# Redesigning a minibinder against ATP synthase subunit delta

The starting design is a 69-residue minibinder that lays two helices against its target, bacterial ATP synthase subunit delta. All structures and outcomes here are computed predictions, not measurements.

Target sequence: MASTDNQLSSRYAKAFLQVLNEIGKKDLEVFEQDLQTLQMLAQGEQGVFFASPLFSQEEKKLVLEKFCDAFHFQKESIAFIHALNENTHLSLLAEVAAFFTKERLAQENQIRVQLKTAYALESDQESRMTKIFETVFGKKVFIEKTVDPTLIGGISANVGGVVYDASIAGYLDRLEKQFNG

Starting design: MIKHRERQLEFLEKNIEKNEEKHEKYKKELKKNGDNKQIEKMIRVLEVFIKFLKEVYEWTKKAIEKARQ

Predicted structure:
Amino acid sequence: MASTDNQLSSRYAKAFLQVLNEIGKKDLEVFEQDLQTLQMLAQGEQGVFFASPLFSQEEKKLVLEKFCDAFHFQKESIAFIHALNENTHLSLLAEVAAFFTKERLAQENQIRVQLKTAYALESDQESRMTKIFETVFGKKVFIEKTVDPTLIGGISANVGGVVYDASIAGYLDRLEKQFNG
Amino acid sequence: MIKHRERQLEFLEKNIEKNEEKHEKYKKELKKNGDNKQIEKMIRVLEVFIKFLKEVYEWTKKAIEKARQ
Repeated sequence: MASTDNQLSSRYAKAFLQVLNEIGKKDLEVFEQDLQTLQMLAQGEQGVFFASPLFSQEEKKLVLEKFCDAFHFQKESIAFIHALNENTHLSLLAEVAAFFTKERLAQENQIRVQLKTAYALESDQESRMTKIFETVFGKKVFIEKTVDPTLIGGISANVGGVVYDASIAGYLDRLEKQFNG
Repeated sequence: MIKHRERQLEFLEKNIEKNEEKHEKYKKELKKNGDNKQIEKMIRVLEVFIKFLKEVYEWTKKAIEKARQ
């Protein structure tokens, strides 16, 4: 049973993703590709070398460095891989790569909602709006809020370029379209 | 030390052979199924890894030879 290893692998993947987000990396697929390439090396019969007690961390590091150079890994990926090696956690690499992919996909599957309101929302109002949008779209949402005093009242939400307008102006527009078309 | 290096050589010989078998398996799979980027990448990964295992093998072999002098 590898439940403790799964928790550690998940923490490594989340930490790597968090660092990449904090330093502003946007194309996360490049780092995912690096980990996936190393995952191919860490799986099955190939991975037996990295799990073997016959070779020191130093000997394994030399092979990893050559491998990373051969595939032109990003410097942030190389640093992460070395951290795994220094902590004697190379055996977790396949799981770490899988968790990173899972976490990246979860991060990217959140729906971004650009929310405009006539007045600033309080935290409980924002929470209720988040839940409403999550119910409507069936996905987790991330709200980017803006106060726009030119709204007559209510809210306006932009999701992927589609505007959902619950302001008084939007309500009147929906009534007009209903009767005219 | 020599005994340890000899166990490393035995391990490397077996590991290289297994990886070469996988390499040939994936090459046949690519011919059979045509273009597949994931299979092509696995072939490249195996080629690079086998190369480095053979380098470690040679360095380990030389370490035994030096220790016997």

The binder's first helix runs past the target's E45 and a loop carrying S52, L54 and F55. Its second helix covers a largely hydrophobic surface formed by the target's M40, L41, F49, F67 and F71. Salt bridges tie the binder's R5, K18 and E55 to the target's E59, E45 and K66, respectively.

## Trial 1: R5->L and Q8->L

Binder R5 pairs with target E59, while binder Q8 hydrogen-bonds to the target's L54 backbone and rests against its F55. With leucine at both positions, the predicted grip is far looser than before.

The variant cannot be placed reliably on the target. Leucine can make neither polar link, which may explain the loss.

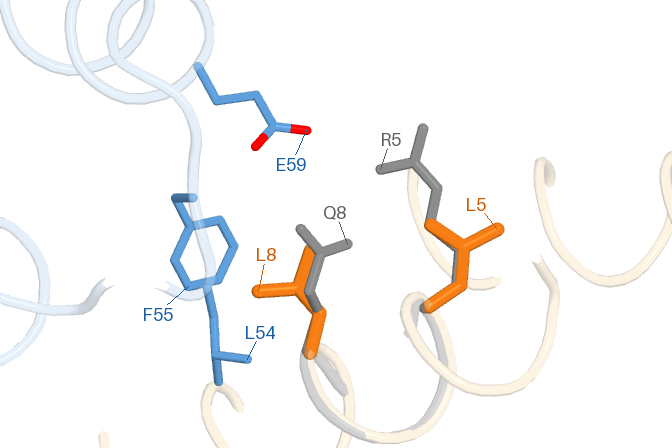
R5->L and Q8->L near target L54, F55 and E59, with the variant laid onto the earlier pose, old side chains gray, new ones orange and target residues blue. The close-ups each come from a single predicted structure, whose polar contacts are dashed; only those that persist from model to model count as bonds in the text.

## Trial 2: Q8->L and N19->L

The same mutation at binder Q8 now comes with one at N19, which touches target Q46. Together they are predicted to impair binding severely.

Again the pose is uncertain. The shared Q8->L is the natural suspect, since it removes a hydrogen bond to the target's loop, but it is never tested alone.

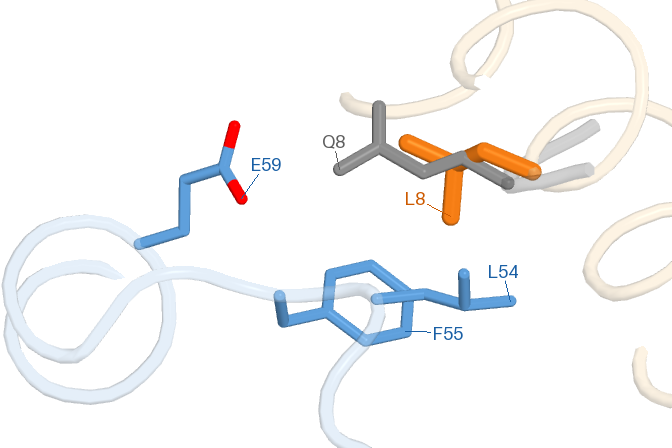
Q8->L beside target L54, F55 and E59.

## Trial 3: L12->Y and K41->T

Binder L12 sits against target F55, and binder K41 lies along target T37 and M40, hydrogen-bonding to T37. For predicted binding, this pair is detrimental.

Tyrosine keeps its neighbour, but threonine, probably too short, loses target T37. The salt bridge from binder R5 also disappears.

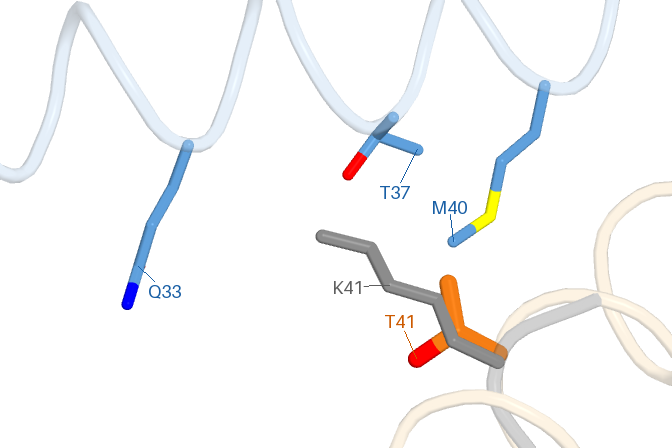
K41->T near target Q33, T37 and M40.

## Trial 4: F11->Q and V45->M

Binder F11 spreads across the target's V48, F49, S52, L54 and F55. Binder V45 nestles among the target's M40, L41, F67 and F71. The variant's modelled bond with the target is weaker than in the best design so far.

Methionine keeps valine's partners and adds target T37. Glutamine hydrogen-bonds to target S52 but leaves F49 and F55, likely a poor exchange for covering aromatic rings.

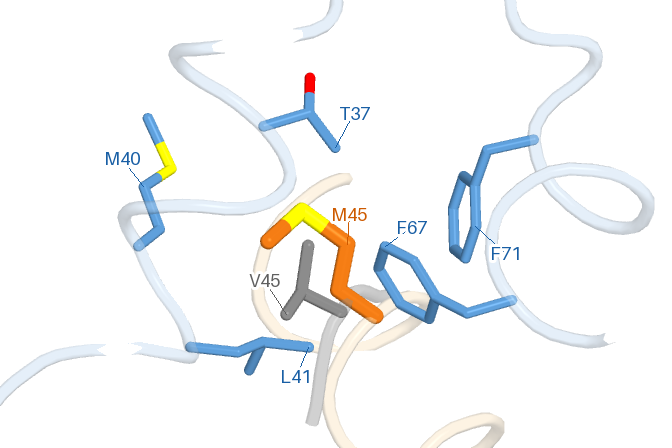
V45->M among target T37, M40, L41, F67 and F71.

## Trial 5: R5->I and E55->D

Binder R5 and E55 form salt bridges with target E59 and K66. Predictions place the variant below the best design so far.

Neither replacement holds a steady contact. Isoleucine has no charge, and aspartate keeps the charge but is shorter than glutamate, so reach may matter too.

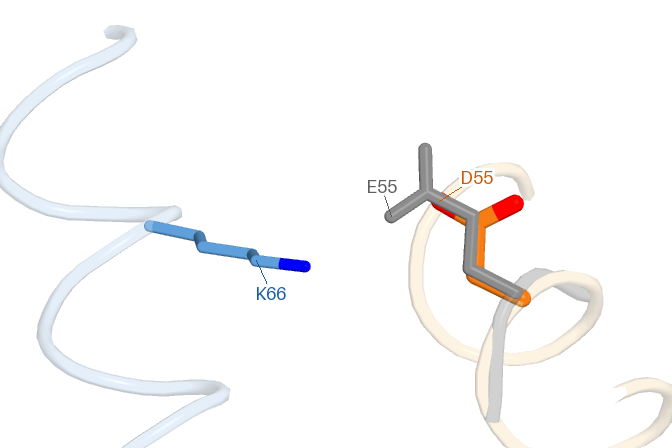
E55->D near target K66.

## Trial 6: F49->L and L53->P

Binder F49 meets the target's L41, Q46, F49 and F50, and binder L53 also leans on target F49. The variant's computed grip is looser than before.

The new leucine retains only target L41 and Q46, and proline makes no lasting contact. Proline also lacks the backbone NH that a helix relies on, so it may distort the second helix.

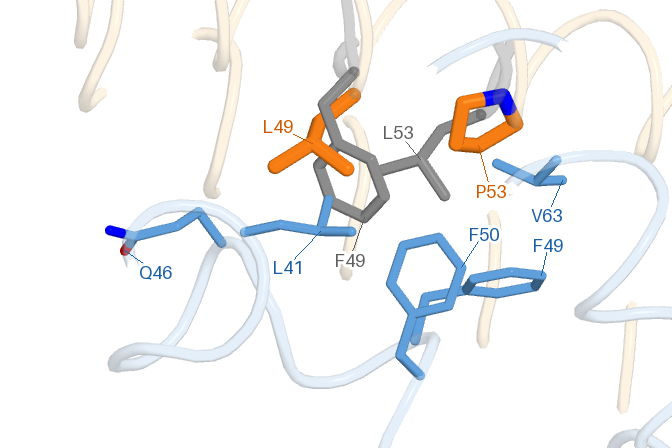
F49->L and L53->P near target L41, Q46, F49, F50 and V63.

## Trial 7: N15->T and F49->L

The mutation at binder F49 returns, this time alongside one at N15, which hydrogen-bonds to the target's E45 backbone. The pair is predicted to improve binding, and both mutations are carried forward.

Threonine only grazes target E45 and V48, but binder N19 now hydrogen-bonds to the backbone of target E45 and Q46. Leucine makes the same contacts as in trial 6, which points to proline as the problem there. The new hydrogen bonds may help, though neither mutation can be credited alone.

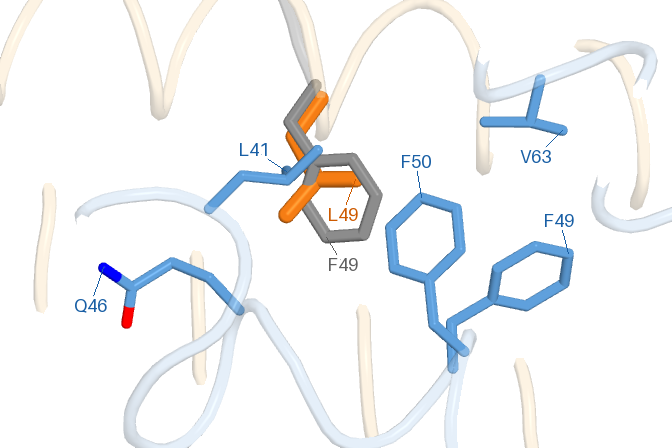
F49->L near target L41, Q46, F49, F50 and V63.

## Trial 8: K41->F and V48->M

Binder K41 hydrogen-bonds to target T37, and binder V48 lies against the target's F67, A70 and F71. These larger hydrophobic replacements are detrimental to predicted binding.

Methionine keeps the same partners, and phenylalanine reaches target F71 but cannot form the hydrogen bond. As in trial 3, losing that bond may be costly.

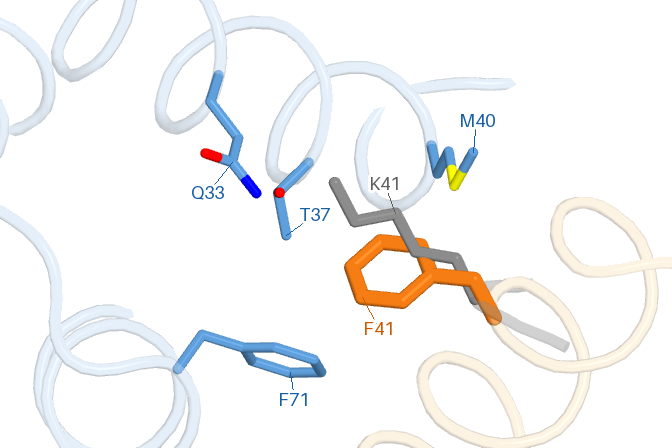
K41->F near target Q33, T37, M40 and F71.

## Trial 9: H4->D and F11->V

Binder H4 touches target L54 and hydrogen-bonds to its backbone, while binder F11 covers the loop and the neighbouring helix. The variant's predicted hold is weaker than that of the best design so far.

Aspartate drops out of the interface, and valine reaches only target L54 and F55. It seems too small to span the patch.

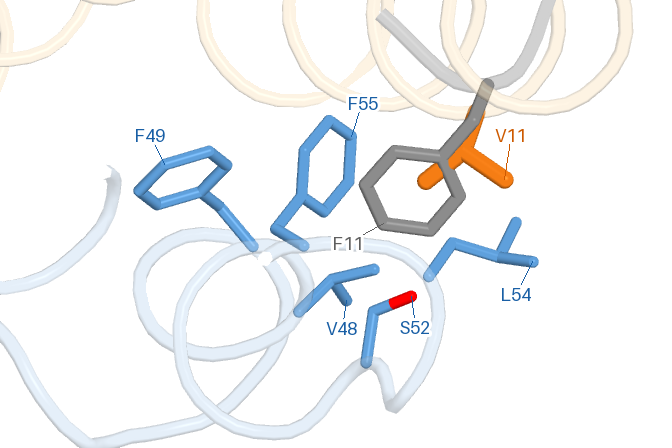
F11->V near target V48, F49, S52, L54 and F55.

## Trial 10: H4->K and N19->Y

Binder H4 holds target L54, and binder N19 bonds to the backbone of target E45 and Q46. Modelling puts this variant far below the best design so far.

Tyrosine preserves those backbone bonds, whereas lysine merely brushes target L54. Losing the histidine's hydrogen bond may contribute, but the contacts do not explain so large a drop.

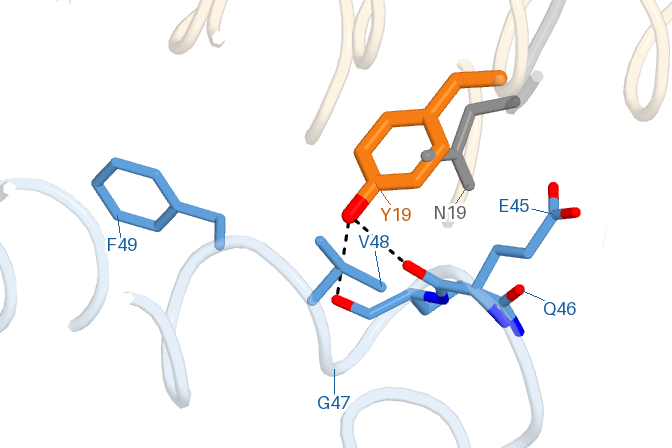
N19->Y beside target E45, Q46, G47, V48 and F49.

## Trial 11: L12->I and K18->E

Binder L12 now touches both target F49 and F55, and binder K18 lies against target E45. The variant's expected grip is much looser than before.

Isoleucine loses target F49, glutamate has no steady partner, and the backbone bonds from binder N19 vanish. A negative charge beside target E45 plausibly pushes this stretch away.

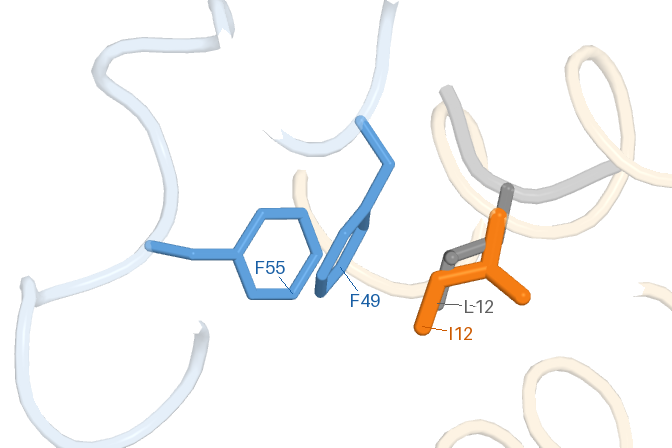
L12->I near target F49 and F55.

## Trial 12: R44->F and L46->Q

Binder R44 rests on target F71, and binder L46 on target Q46. Introducing these mutations is predicted to impair binding.

Phenylalanine finds no additional partner, and glutamine scarcely reaches target Q46. Binder L12 and N19 lose contacts too, suggesting a small shift of the first helix.

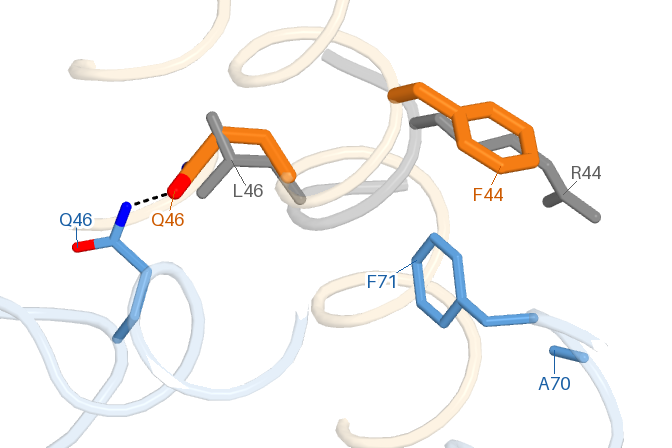
R44->F and L46->Q near target Q46, A70 and F71.

## Trial 13: F52->A and V56->L

Binder F52 leans on target K66, while binder V56 only skims target F55 and V63. For predicted binding, the pair is strongly beneficial, and both mutations are carried forward.

Alanine fits against target V63 and K66, and leucine reaches target F49 and F55. Binder Q8 also gains a hydrogen bond to target E59. The mutated positions are one helical turn apart, so removing a bulky ring may let the helix settle while the longer leucine fills a hydrophobic gap. Their separate contributions are unknown.

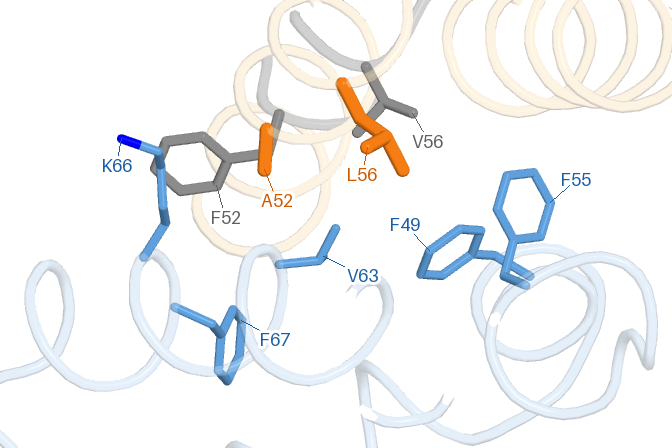
F52->A and V56->L among target F49, F55, V63, K66 and F67.

## Trial 14: L12->F and M42->Y

Binder L12 touches target F49 and F55, and binder M42 touches target M40. The modelled bond with the target is far weaker than in the best design so far.

Both rings keep those partners, and tyrosine adds a hydrogen bond to target Q46. However, binder A52 and E55 no longer nestle against target K66. The extra bulk may disturb the fit, though the local contacts give little warning.

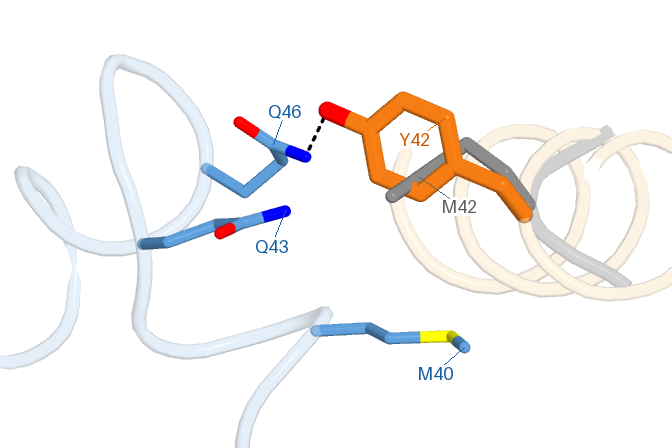
M42->Y near target M40, Q43 and Q46, with the old binder laid onto the new pose.

## Trial 15: L12->M and E55->L

Binder L12 spans target F49 and F55, while binder E55 lies along target K66 and pairs with its charge. Predictions rank the variant below the best design so far.

Methionine loses target F49, and leucine touches K66 without a salt bridge. As in trial 5, the missing charge pair is a plausible cost.

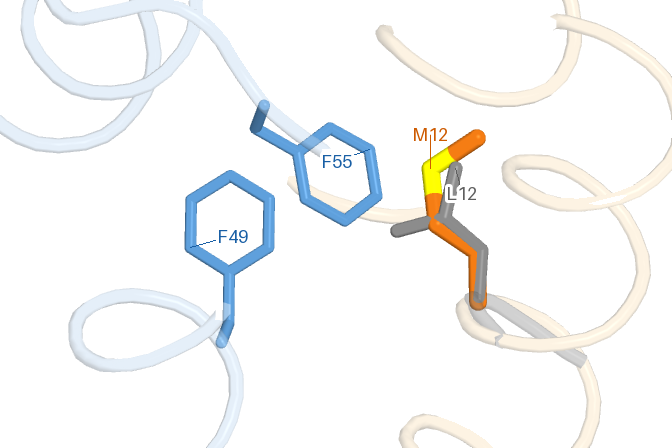
L12->M near target F49 and F55.

## Trial 16: F11->M and K41->R

Binder F11 covers the patch around the target's loop, and binder K41 hydrogen-bonds to target T37. The variant's predicted grip is about as tight as before, and neither mutation is kept.

Methionine retains all of phenylalanine's partners except target S52, and arginine preserves the hydrogen bond. Each probably keeps the chemistry its position needs.

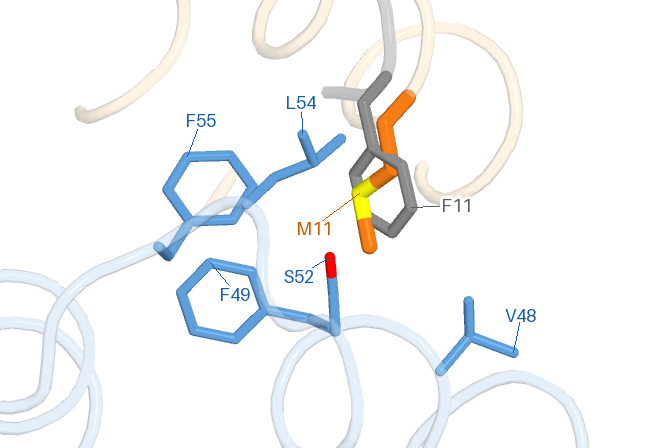
F11->M near target V48, F49, S52, L54 and F55.

## What this target wants

The best design overall comes from trial 13 and carries N15->T, F49->L, F52->A and V56->L. It is predicted to bind far better than the start, with a confidently modelled interface.

Final design: MIKHRERQLEFLEKTIEKNEEKHEKYKKELKKNGDNKQIEKMIRVLEVLIKALKELYEWTKKAIEKARQ

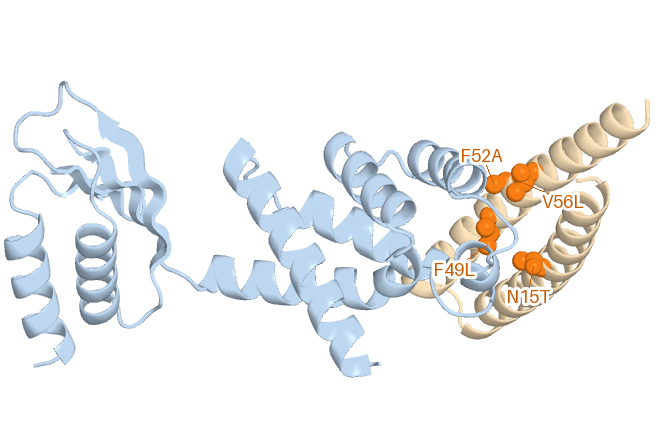
The final complex, with the target pale blue, the binder pale orange and side chains that differ from the start as orange spheres.

Because mutations came in pairs, preferences at single positions remain inferences. The predictions favor hydrophobic cover for the target's F49 and F55: phenylalanine or perhaps methionine at binder position 11, and leucine at 12, 53 and 56. Along the second helix, they favor valine at binder positions 45 and 48, facing target F67 and F71, with leucine at 49 and a small alanine at 52.

Around this core, they favor keeping the polar links: binder H4 and Q8 to the target's L54 backbone, binder R5 to target E59, binder E55 to target K66, and lysine or arginine at binder position 41 to target T37.

They disfavor replacing those links with hydrophobic or shorter side chains, putting an acid near target E45, placing proline in the second helix, and adding aromatic bulk at binder positions 12 or 42.